Side-chain changes in a minibinder against a Bacillota Se/S carrier-like protein

The target was the putative Se/S carrier protein-like domain-containing protein from Bacillota.

Target sequence: MKNYYCVLTFHNTHYALNTEKILKENHIPIKLMPVPRQVSSSCGIAAEFPCEDREMILKLCTEHHIEIDEIHKIQKQEKGNWFTKLMGTNS

Starting binder sequence: PSFDEMVELFREFRRLDRDLFRRTFGEVDSYEELERKAREWYESQFADNAARFLRSVIRLLRQ

In silico complex, binder last:
């Protein structure tokens, strides 16, 4: 179990949905989520993804002309990450 | 958001795209399960974030 997770932000909401569809089709376990409190974003949609898939995600977004905003690595808290619990299981 | 509003946002998202709802929040099979899920978010420190997320997704799906 890793002590962190990765979050992708978007410039607008249509990029978020398109990214989720494309990455799902390419078998990358991405999950839309509310923007975490630790992250500032103009769009209320973020996506959680396995940090090890970062380079593949960047490659796919470039190939599909999807401009992402930022990638953030977020530390899980010592008492567990109940935000992740609310969103269900992540890997 | 109010609790009733949170429930309505969850219901509308699920109605518009059940598969995306399932991928995002998991499957709910009853009104009671949906209400329980909405209550978990409503009572969390992320209620405002969740409401913003749900409103954004609903607007997008309605286009």
């Amino acid at each position: 179990m890793k002590n962190y997770y990765c979050v992708l932000t978007f410039h607008n909401t249509h990029y978020a949905l398109n990214t989720e569809k494309i990455l799902k089709e390419n078998h990358i376990p991405i999950k839309l989520m509310p923007v975490p409190r630790q992250v500032s974003s103009s769009c209320g949609i973020a996506a959680e993804f396995p940090c090890e898939d970062r380079e593949m995600i960047l490659k796919l977004c470039t190939e599909h002309h999807i401009e992402i905003d930022e990638i953030h690595k977020i530390q899980k808290q010592e008492k567990g990450n109940w935000f992740t619990k609310l969103m269900g299981t992540n890997s | 958001p109010s609790f009733d509003e949170m429930v309505e946002l969850f219901r509308e998202f699920r109605r518009l795209d059940r598969d995306l709802f399932r991928r995002t929040f998991g499957e709910v099979d009853s009104y009671e399960e949906l209400e329980r899920k909405a209550r978990e978010w409503y009572e969390s420190q992320f209620a405002d974030n969740a409401a913003r997320f749900l409103r954004s997704v609903i607007r997008l799906l309605r286009q």

All structures and binding outcomes described here were predicted by computation, and none was measured in an assay.

The first variant carried V57E, which was predicted to hurt binding severely compared with the starting design, the initial reference. Val57, in the binder's fourth helix, had rested against target Ile45. With glutamate there, no reliable bound arrangement emerged, probably because a charged group is costly to take out of water and place beside a hydrocarbon side chain. Val57 was kept.

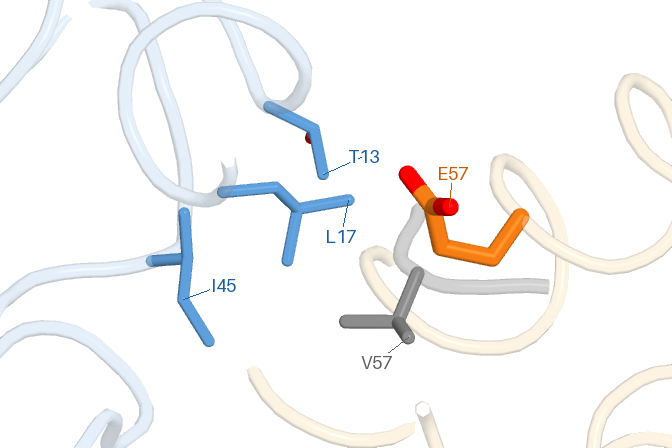
V57E beside target Thr13, Leu17 and Ile45, with the old side chain gray, the new one orange and target residues blue, as in all the close-ups. Each close-up shows one of several predicted models, with close polar atoms joined by dashes; the text counts only contacts that most of the models share.

Together, F25M and F53K rendered the binder far less potent in the prediction. Phe25, in its second helix, had touched target Met87, while Phe53, in its fourth, had lain across target Leu32, Met33, Pro34 and Ile45. The variant could not be placed on the target with confidence and was dropped. Lysine seemed a poor match for that nonpolar patch, although the effects of the two changes could not be separated.

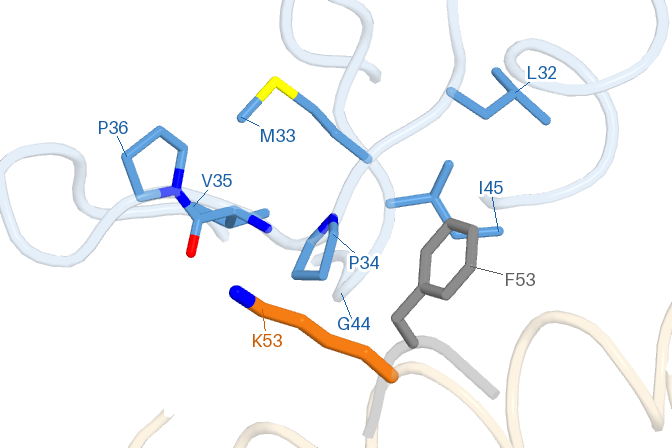
F53K laid onto the reference pose, with target residues including Leu32, Met33, Pro34 and Ile45.

With W41R and R52H, the binder was expected to bind far less avidly. Its third-helix Trp41 had contacted target Pro34, Phe83, Leu86 and Met87. Its fourth-helix Arg52 had hydrogen-bonded to the backbone of target Ser42 and lain against Cys43 and Gly44. No convincing complex remained, and the reference stood. A new charge among nonpolar groups, the shorter reach of histidine, or both could have been responsible.

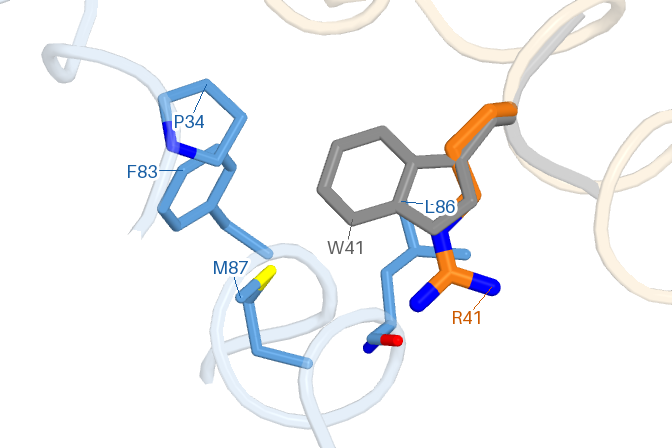
W41R laid onto the reference pose, with target Pro34, Phe83, Leu86 and Met87.

Once E40N was introduced, the modelled interaction persisted essentially unaltered. Glu40, in the binder's third helix, had only grazed target Leu86, whereas asparagine settled against it. A small polar side chain presumably gained little from meeting a leucine, and the change was not carried forward.

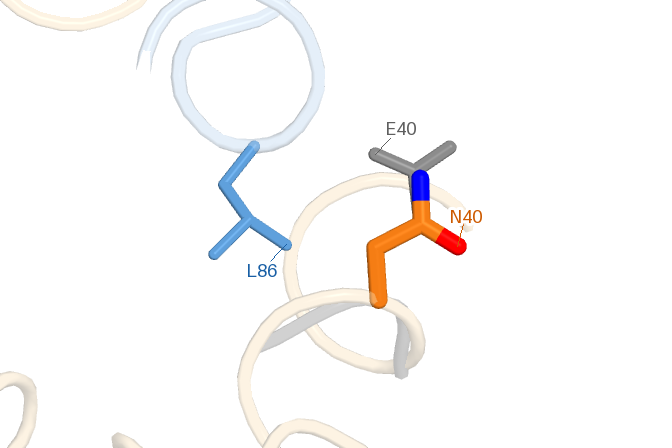
E40N beside target Leu86.

With V57Q in place, predicted binding fell steeply. The contact between binder Val57 and target Ile45 gave way to an uncertain placement of the whole binder, so valine stayed. Because neutral glutamine failed as glutamate had, charge alone could not explain the losses. The site more likely disfavored a longer, polar side chain.

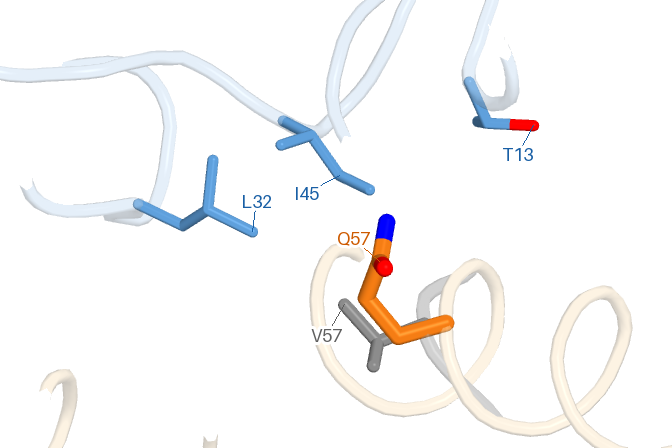
V57Q laid onto the reference pose, with target Thr13, Leu32 and Ile45.

The next change was W41M, which was predicted to help binding. Methionine kept the tryptophan's contact with target Leu86 and reached Trp82, but gave up Pro34, Phe83 and Met87. Binder Phe46 also lost touch with target Phe83. A flexible nonpolar chain may have fitted this surface more easily than a rigid ring, though the contacts offered no clear reason for the gain. This variant became the reference.

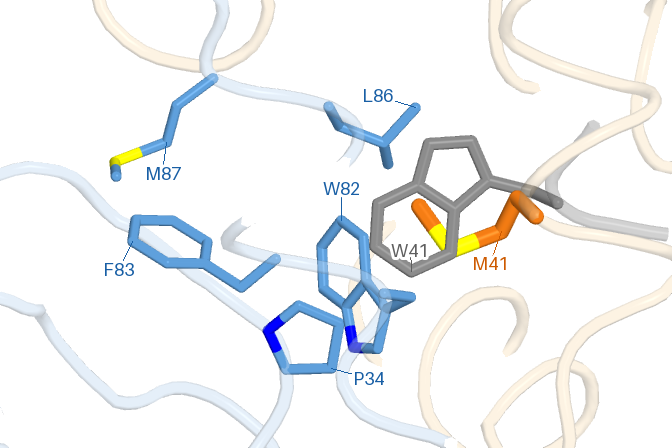
W41M among target Pro34, Trp82, Phe83, Leu86 and Met87.

Q45G left the binder about equally potent in the prediction. Gln45, in the loop between the binder's third and fourth helices, had made a backbone hydrogen bond to target Arg37, while glycine made no lasting contact. Neither that bond nor the glutamine side chain appeared to contribute much, perhaps because water could serve Arg37 equally well. The reference kept Gln45.

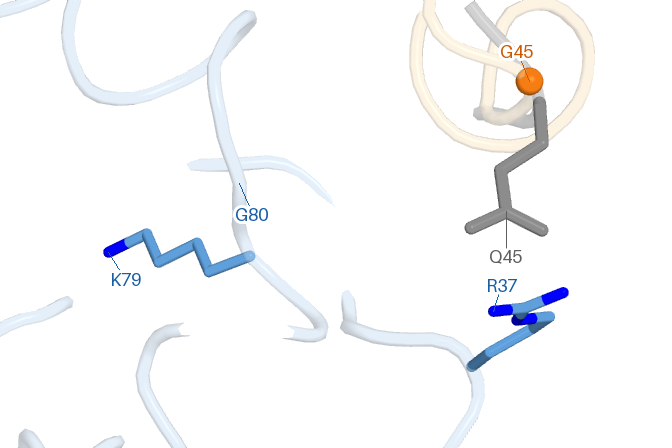
Q45G with target Arg37, Lys79 and Gly80.

With F46N and L60V, the binder was expected to bind far more avidly. In the binder's loop, Phe46 had touched target Pro36, Arg37 and Trp82, and asparagine retained Arg37 and Trp82. In its fourth helix, Val60 met target Thr13, His14 and Leu17, just as leucine had. An amide may have suited the neighborhood of the charged Arg37, or the smaller valine may have fitted the target helix more comfortably. Neither change was tested alone, and both entered the new reference alongside Met41.

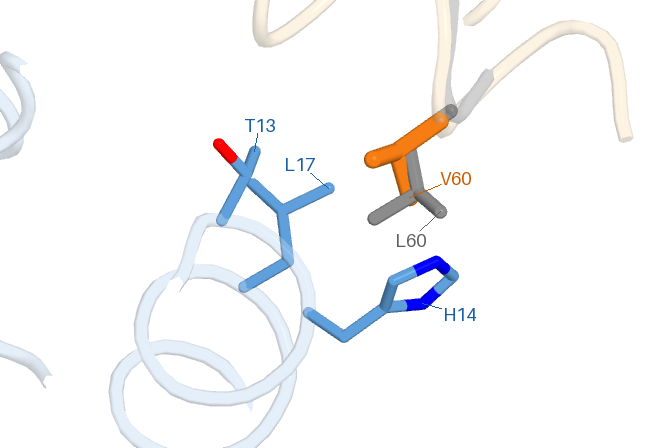
L60V against target Thr13, His14 and Leu17.

Once N46E was introduced, the computed interaction remained much as it was. Like binder Asn46, glutamate lay against target Arg37 and Trp82, and it added a salt bridge with Arg37. Pairing charges at a protein surface often barely repays the cost of displacing their water, which may explain the lack of benefit. Asn46 was retained.

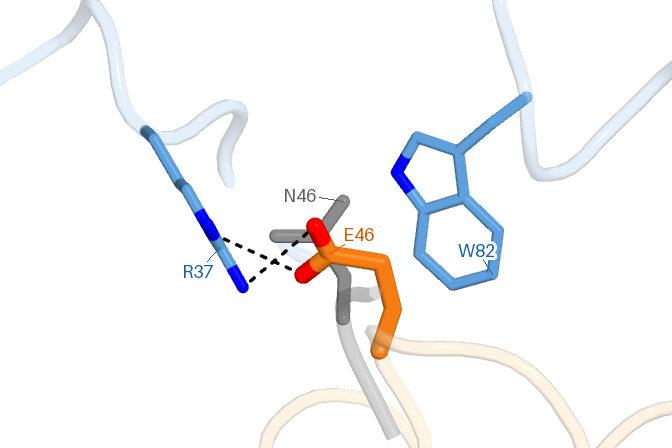
N46E beside target Arg37 and Trp82.

With M41F in place, predicted binding stayed level. Binder Met41 had by now been resting on target Leu86 alone, and phenylalanine met Pro34 instead. Binder Gln45 also gained contact with target Pro34, while binder Asn46 lost target Trp82. These exchanges of one surface for another seemed to cancel, and the reference was unchanged.

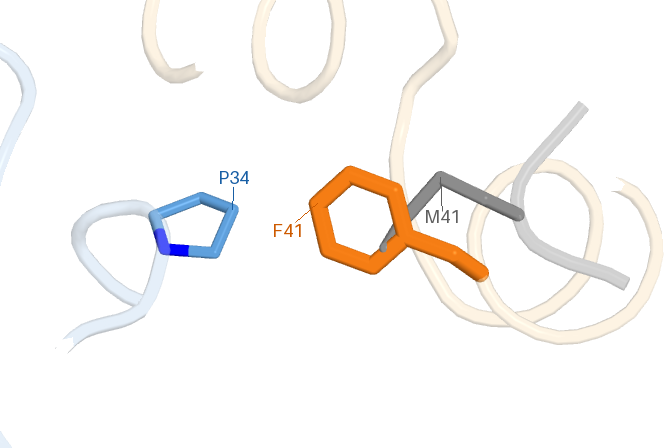
M41F beside target Pro34, with the old binder laid onto the new pose.

Next came F53V, which was predicted to hurt binding greatly. The ring of binder Phe53 had spanned target Leu32, Met33, Pro34 and Ile45, all on strands, and with valine no dependable complex was found. Valine is nonpolar but short, so hydrophobic character without enough reach appeared insufficient here. Phenylalanine stayed.

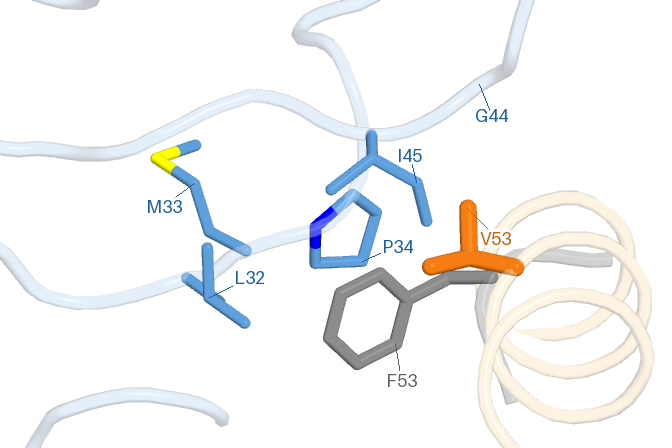
F53V laid onto the reference pose, with target Leu32, Met33, Pro34, Gly44 and Ile45.

T24V left the binder's modelled potency about equal to that of the reference. Thr24, in the binder's second helix, had brushed target Lys31, Leu32 and Met87, whereas valine leaned on Phe83. The two side chains have nearly the same shape, so the result suggested that the threonine hydroxyl was dispensable. The change was not adopted.

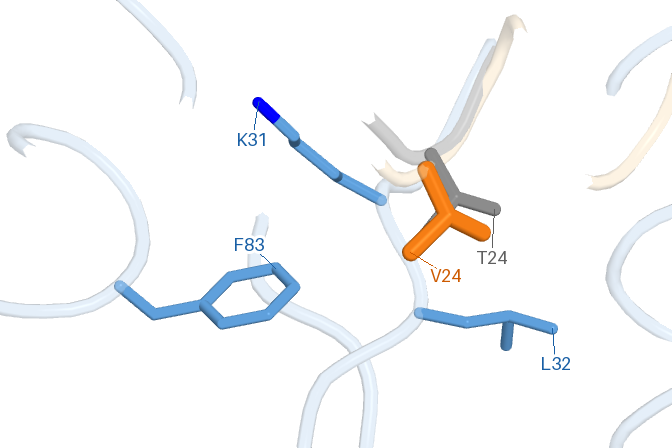
T24V with target Lys31, Leu32 and Phe83.

With F53L, the binder was expected to bind much less avidly. It took up a different pose, in which its Leu53 kept target Leu32 and Ile45 and reached Leu17, but no longer covered Met33 or Pro34. Even a fairly large aliphatic side chain apparently could not replace the broad, flat ring in seating the binder, and the variant was set aside.

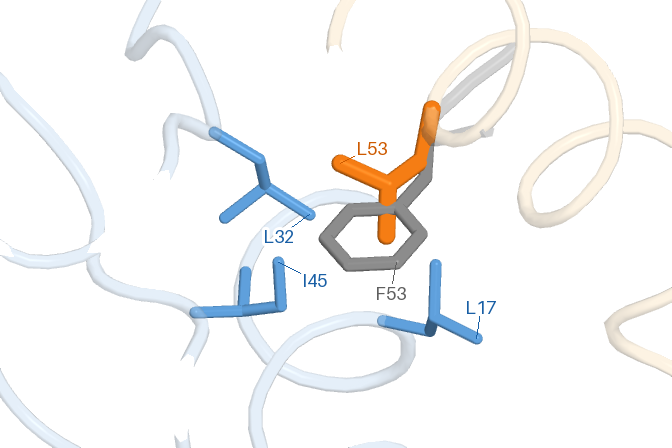
F53L with target Leu17, Leu32 and Ile45, the old binder laid onto the new pose.

Once T24D and S56H were introduced, the predicted interaction weakened sharply. Binder Thr24 had skimmed target Lys31, Leu32 and Met87, and Ser56, in the binder's fourth helix, had sat against target Thr13. The variant had no well-defined position on the target and was discarded. Aspartate may have brought charge too near nonpolar groups, or histidine may have crowded a space suited to serine, but the pair left the cause unresolved.

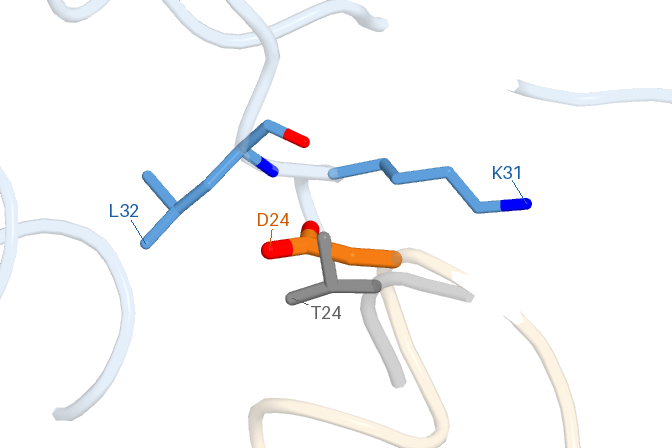
T24D laid onto the reference pose, with target Lys31 and Leu32.

With L20N in place, computed binding fell far below that of the reference. Leu20, in the binder's second helix, had made only glancing contact with target Leu17, Glu20 and Leu32, yet its replacement left no credible complex. Such light contacts did not explain so large a loss. Leucine may have supported the binder's own fold, which polar asparagine, a poor helix former, could disturb. Leu20 was kept.

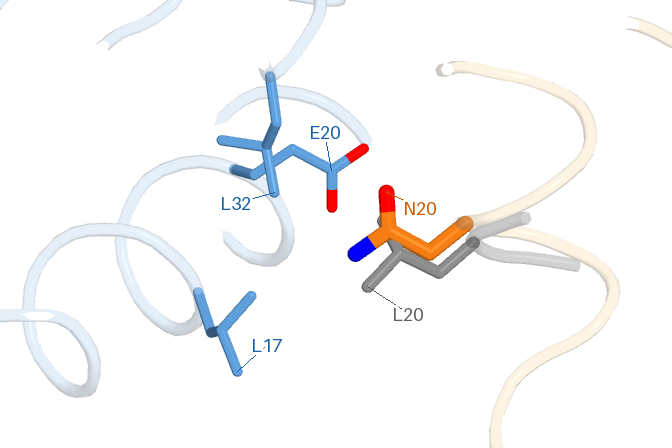
L20N laid onto the reference pose, with target Leu17, Glu20 and Leu32.

V57Q was then tried in the current reference and was again predicted to hurt binding severely. Here binder Val57 had only lightly touched target Thr13, Leu17 and Ile45, but glutamine still left the binder without a reliable placement. The preference for a compact nonpolar residue thus seemed to survive the changes elsewhere, and valine remained.

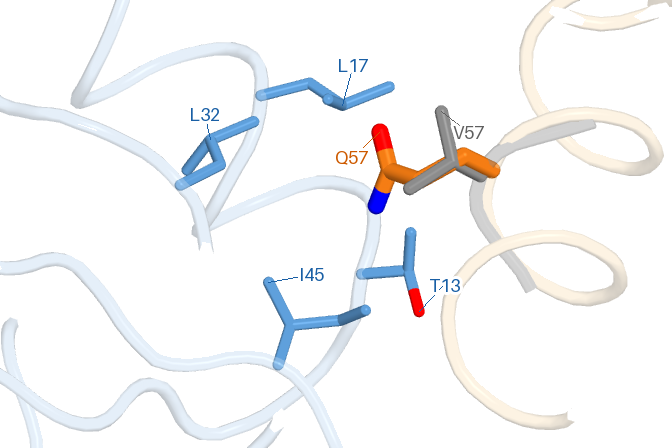
V57Q laid onto the reference pose, with target Thr13, Leu17, Leu32 and Ile45.

F53I rendered the binder far less potent in the prediction and was not kept. Where binder Phe53 had covered target Leu32, Met33, Pro34 and Ile45, isoleucine yielded no trustworthy arrangement. Valine, leucine and isoleucine had each now fared badly as single changes, which pointed to the size and flatness of the aromatic ring as the useful properties.

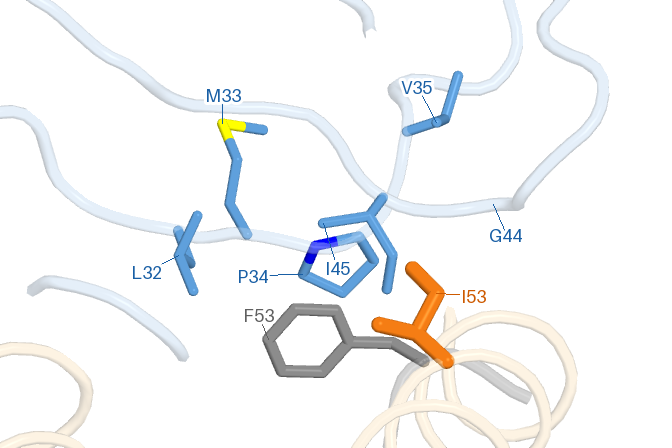
F53I laid onto the reference pose, with target residues including Leu32, Met33, Pro34 and Ile45.

With E40N, the current reference was expected to bind much as before. Binder Glu40 had no persistent target contact in this background, and asparagine formed a hydrogen bond to the backbone of target Leu86. That bond may simply have replaced one with water. As earlier at this position, an added contact brought no evident gain, and Glu40 stayed.

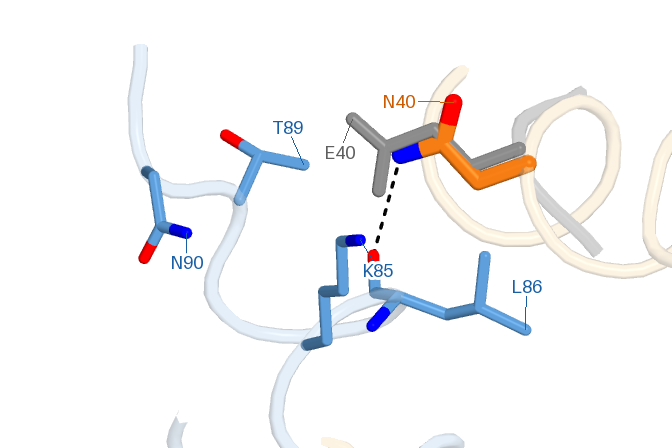
E40N with target Lys85, Leu86, Thr89 and Asn90.

Once M41W was introduced, the modelled interaction strengthened. The restored tryptophan lay on target Pro34, where methionine had touched Leu86. Binder Asn46 meanwhile lost target Trp82 and gained a hydrogen bond to the backbone of target Val35. Phenylalanine had also reached Pro34, but without that bond or any benefit, so tryptophan may have helped to position the neighboring binder loop. Such a link with Asn46 could explain why methionine had been preferred while the binder still carried Phe46, although no variant isolated it. The change was kept.

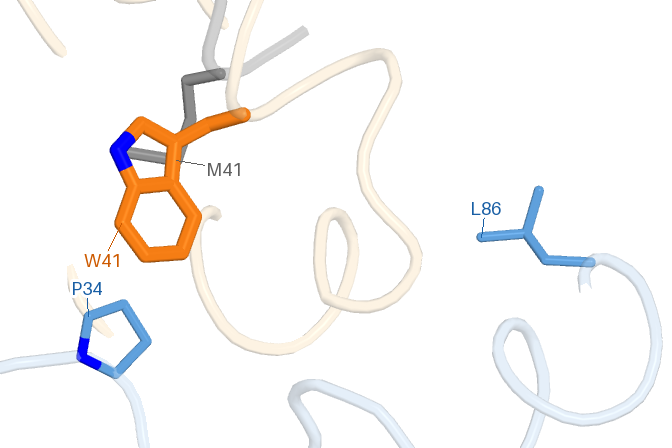
M41W with target Pro34 and Leu86.

This last variant was the best of the series, with a confidently modelled interface and predicted binding far better than that of the start. Because position 41 had returned to tryptophan, it differed from the starting design only by F46N and L60V.

Final binder sequence: PSFDEMVELFREFRRLDRDLFRRTFGEVDSYEELERKAREWYESQNADNAARFLRSVIRVLRQ

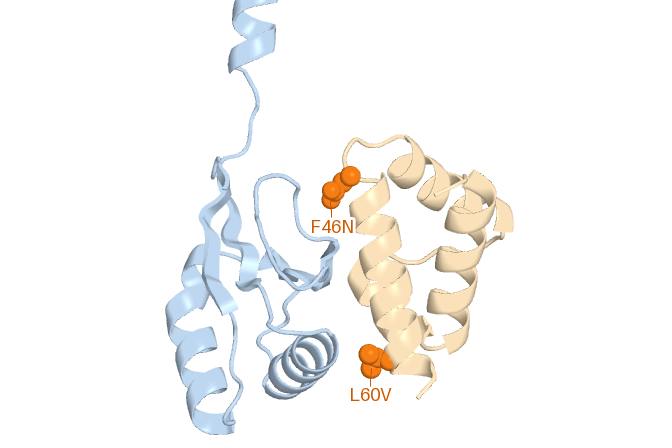
The whole final complex, with the target pale blue, the binder pale orange and the side chains changed by F46N and L60V as orange spheres.

Overall, the predictions favored a binder built around a nonpolar face on its fourth helix. The clearest requirement was the aromatic ring of Phe53 over target Leu32, Met33, Pro34 and Ile45, with a compact nonpolar residue, binder Val57, beside Ile45. Valine at binder position 60, against target Thr13, His14 and Leu17, was favored jointly with asparagine at 46, which reached the backbone of target Val35. Binder position 41 accepted large nonpolar side chains, with tryptophan preferred once that pair was present, and leucine was favored at 20 despite its slight contact.

Polar contacts surrounded this center in the final model. Binder Arg23 formed a salt bridge with target Glu20, though it also lay near the like charge of target Lys24. Binder Asn49 and Arg52 hydrogen-bonded to the target backbone at Val35 and Ser42, respectively, and binder Gln63 to target His14, but none of these was tested alone. Extra polar bonds from Asn40 or Glu46 in the binder gave no predicted advantage. The predictions argued against aliphatic replacements at binder position 53, longer polar or charged side chains at 57 and asparagine at 20. They also disfavored the pairs F25M with F53K, W41R with R52H, and T24D with S56H, each of which placed a charge near nonpolar target residues.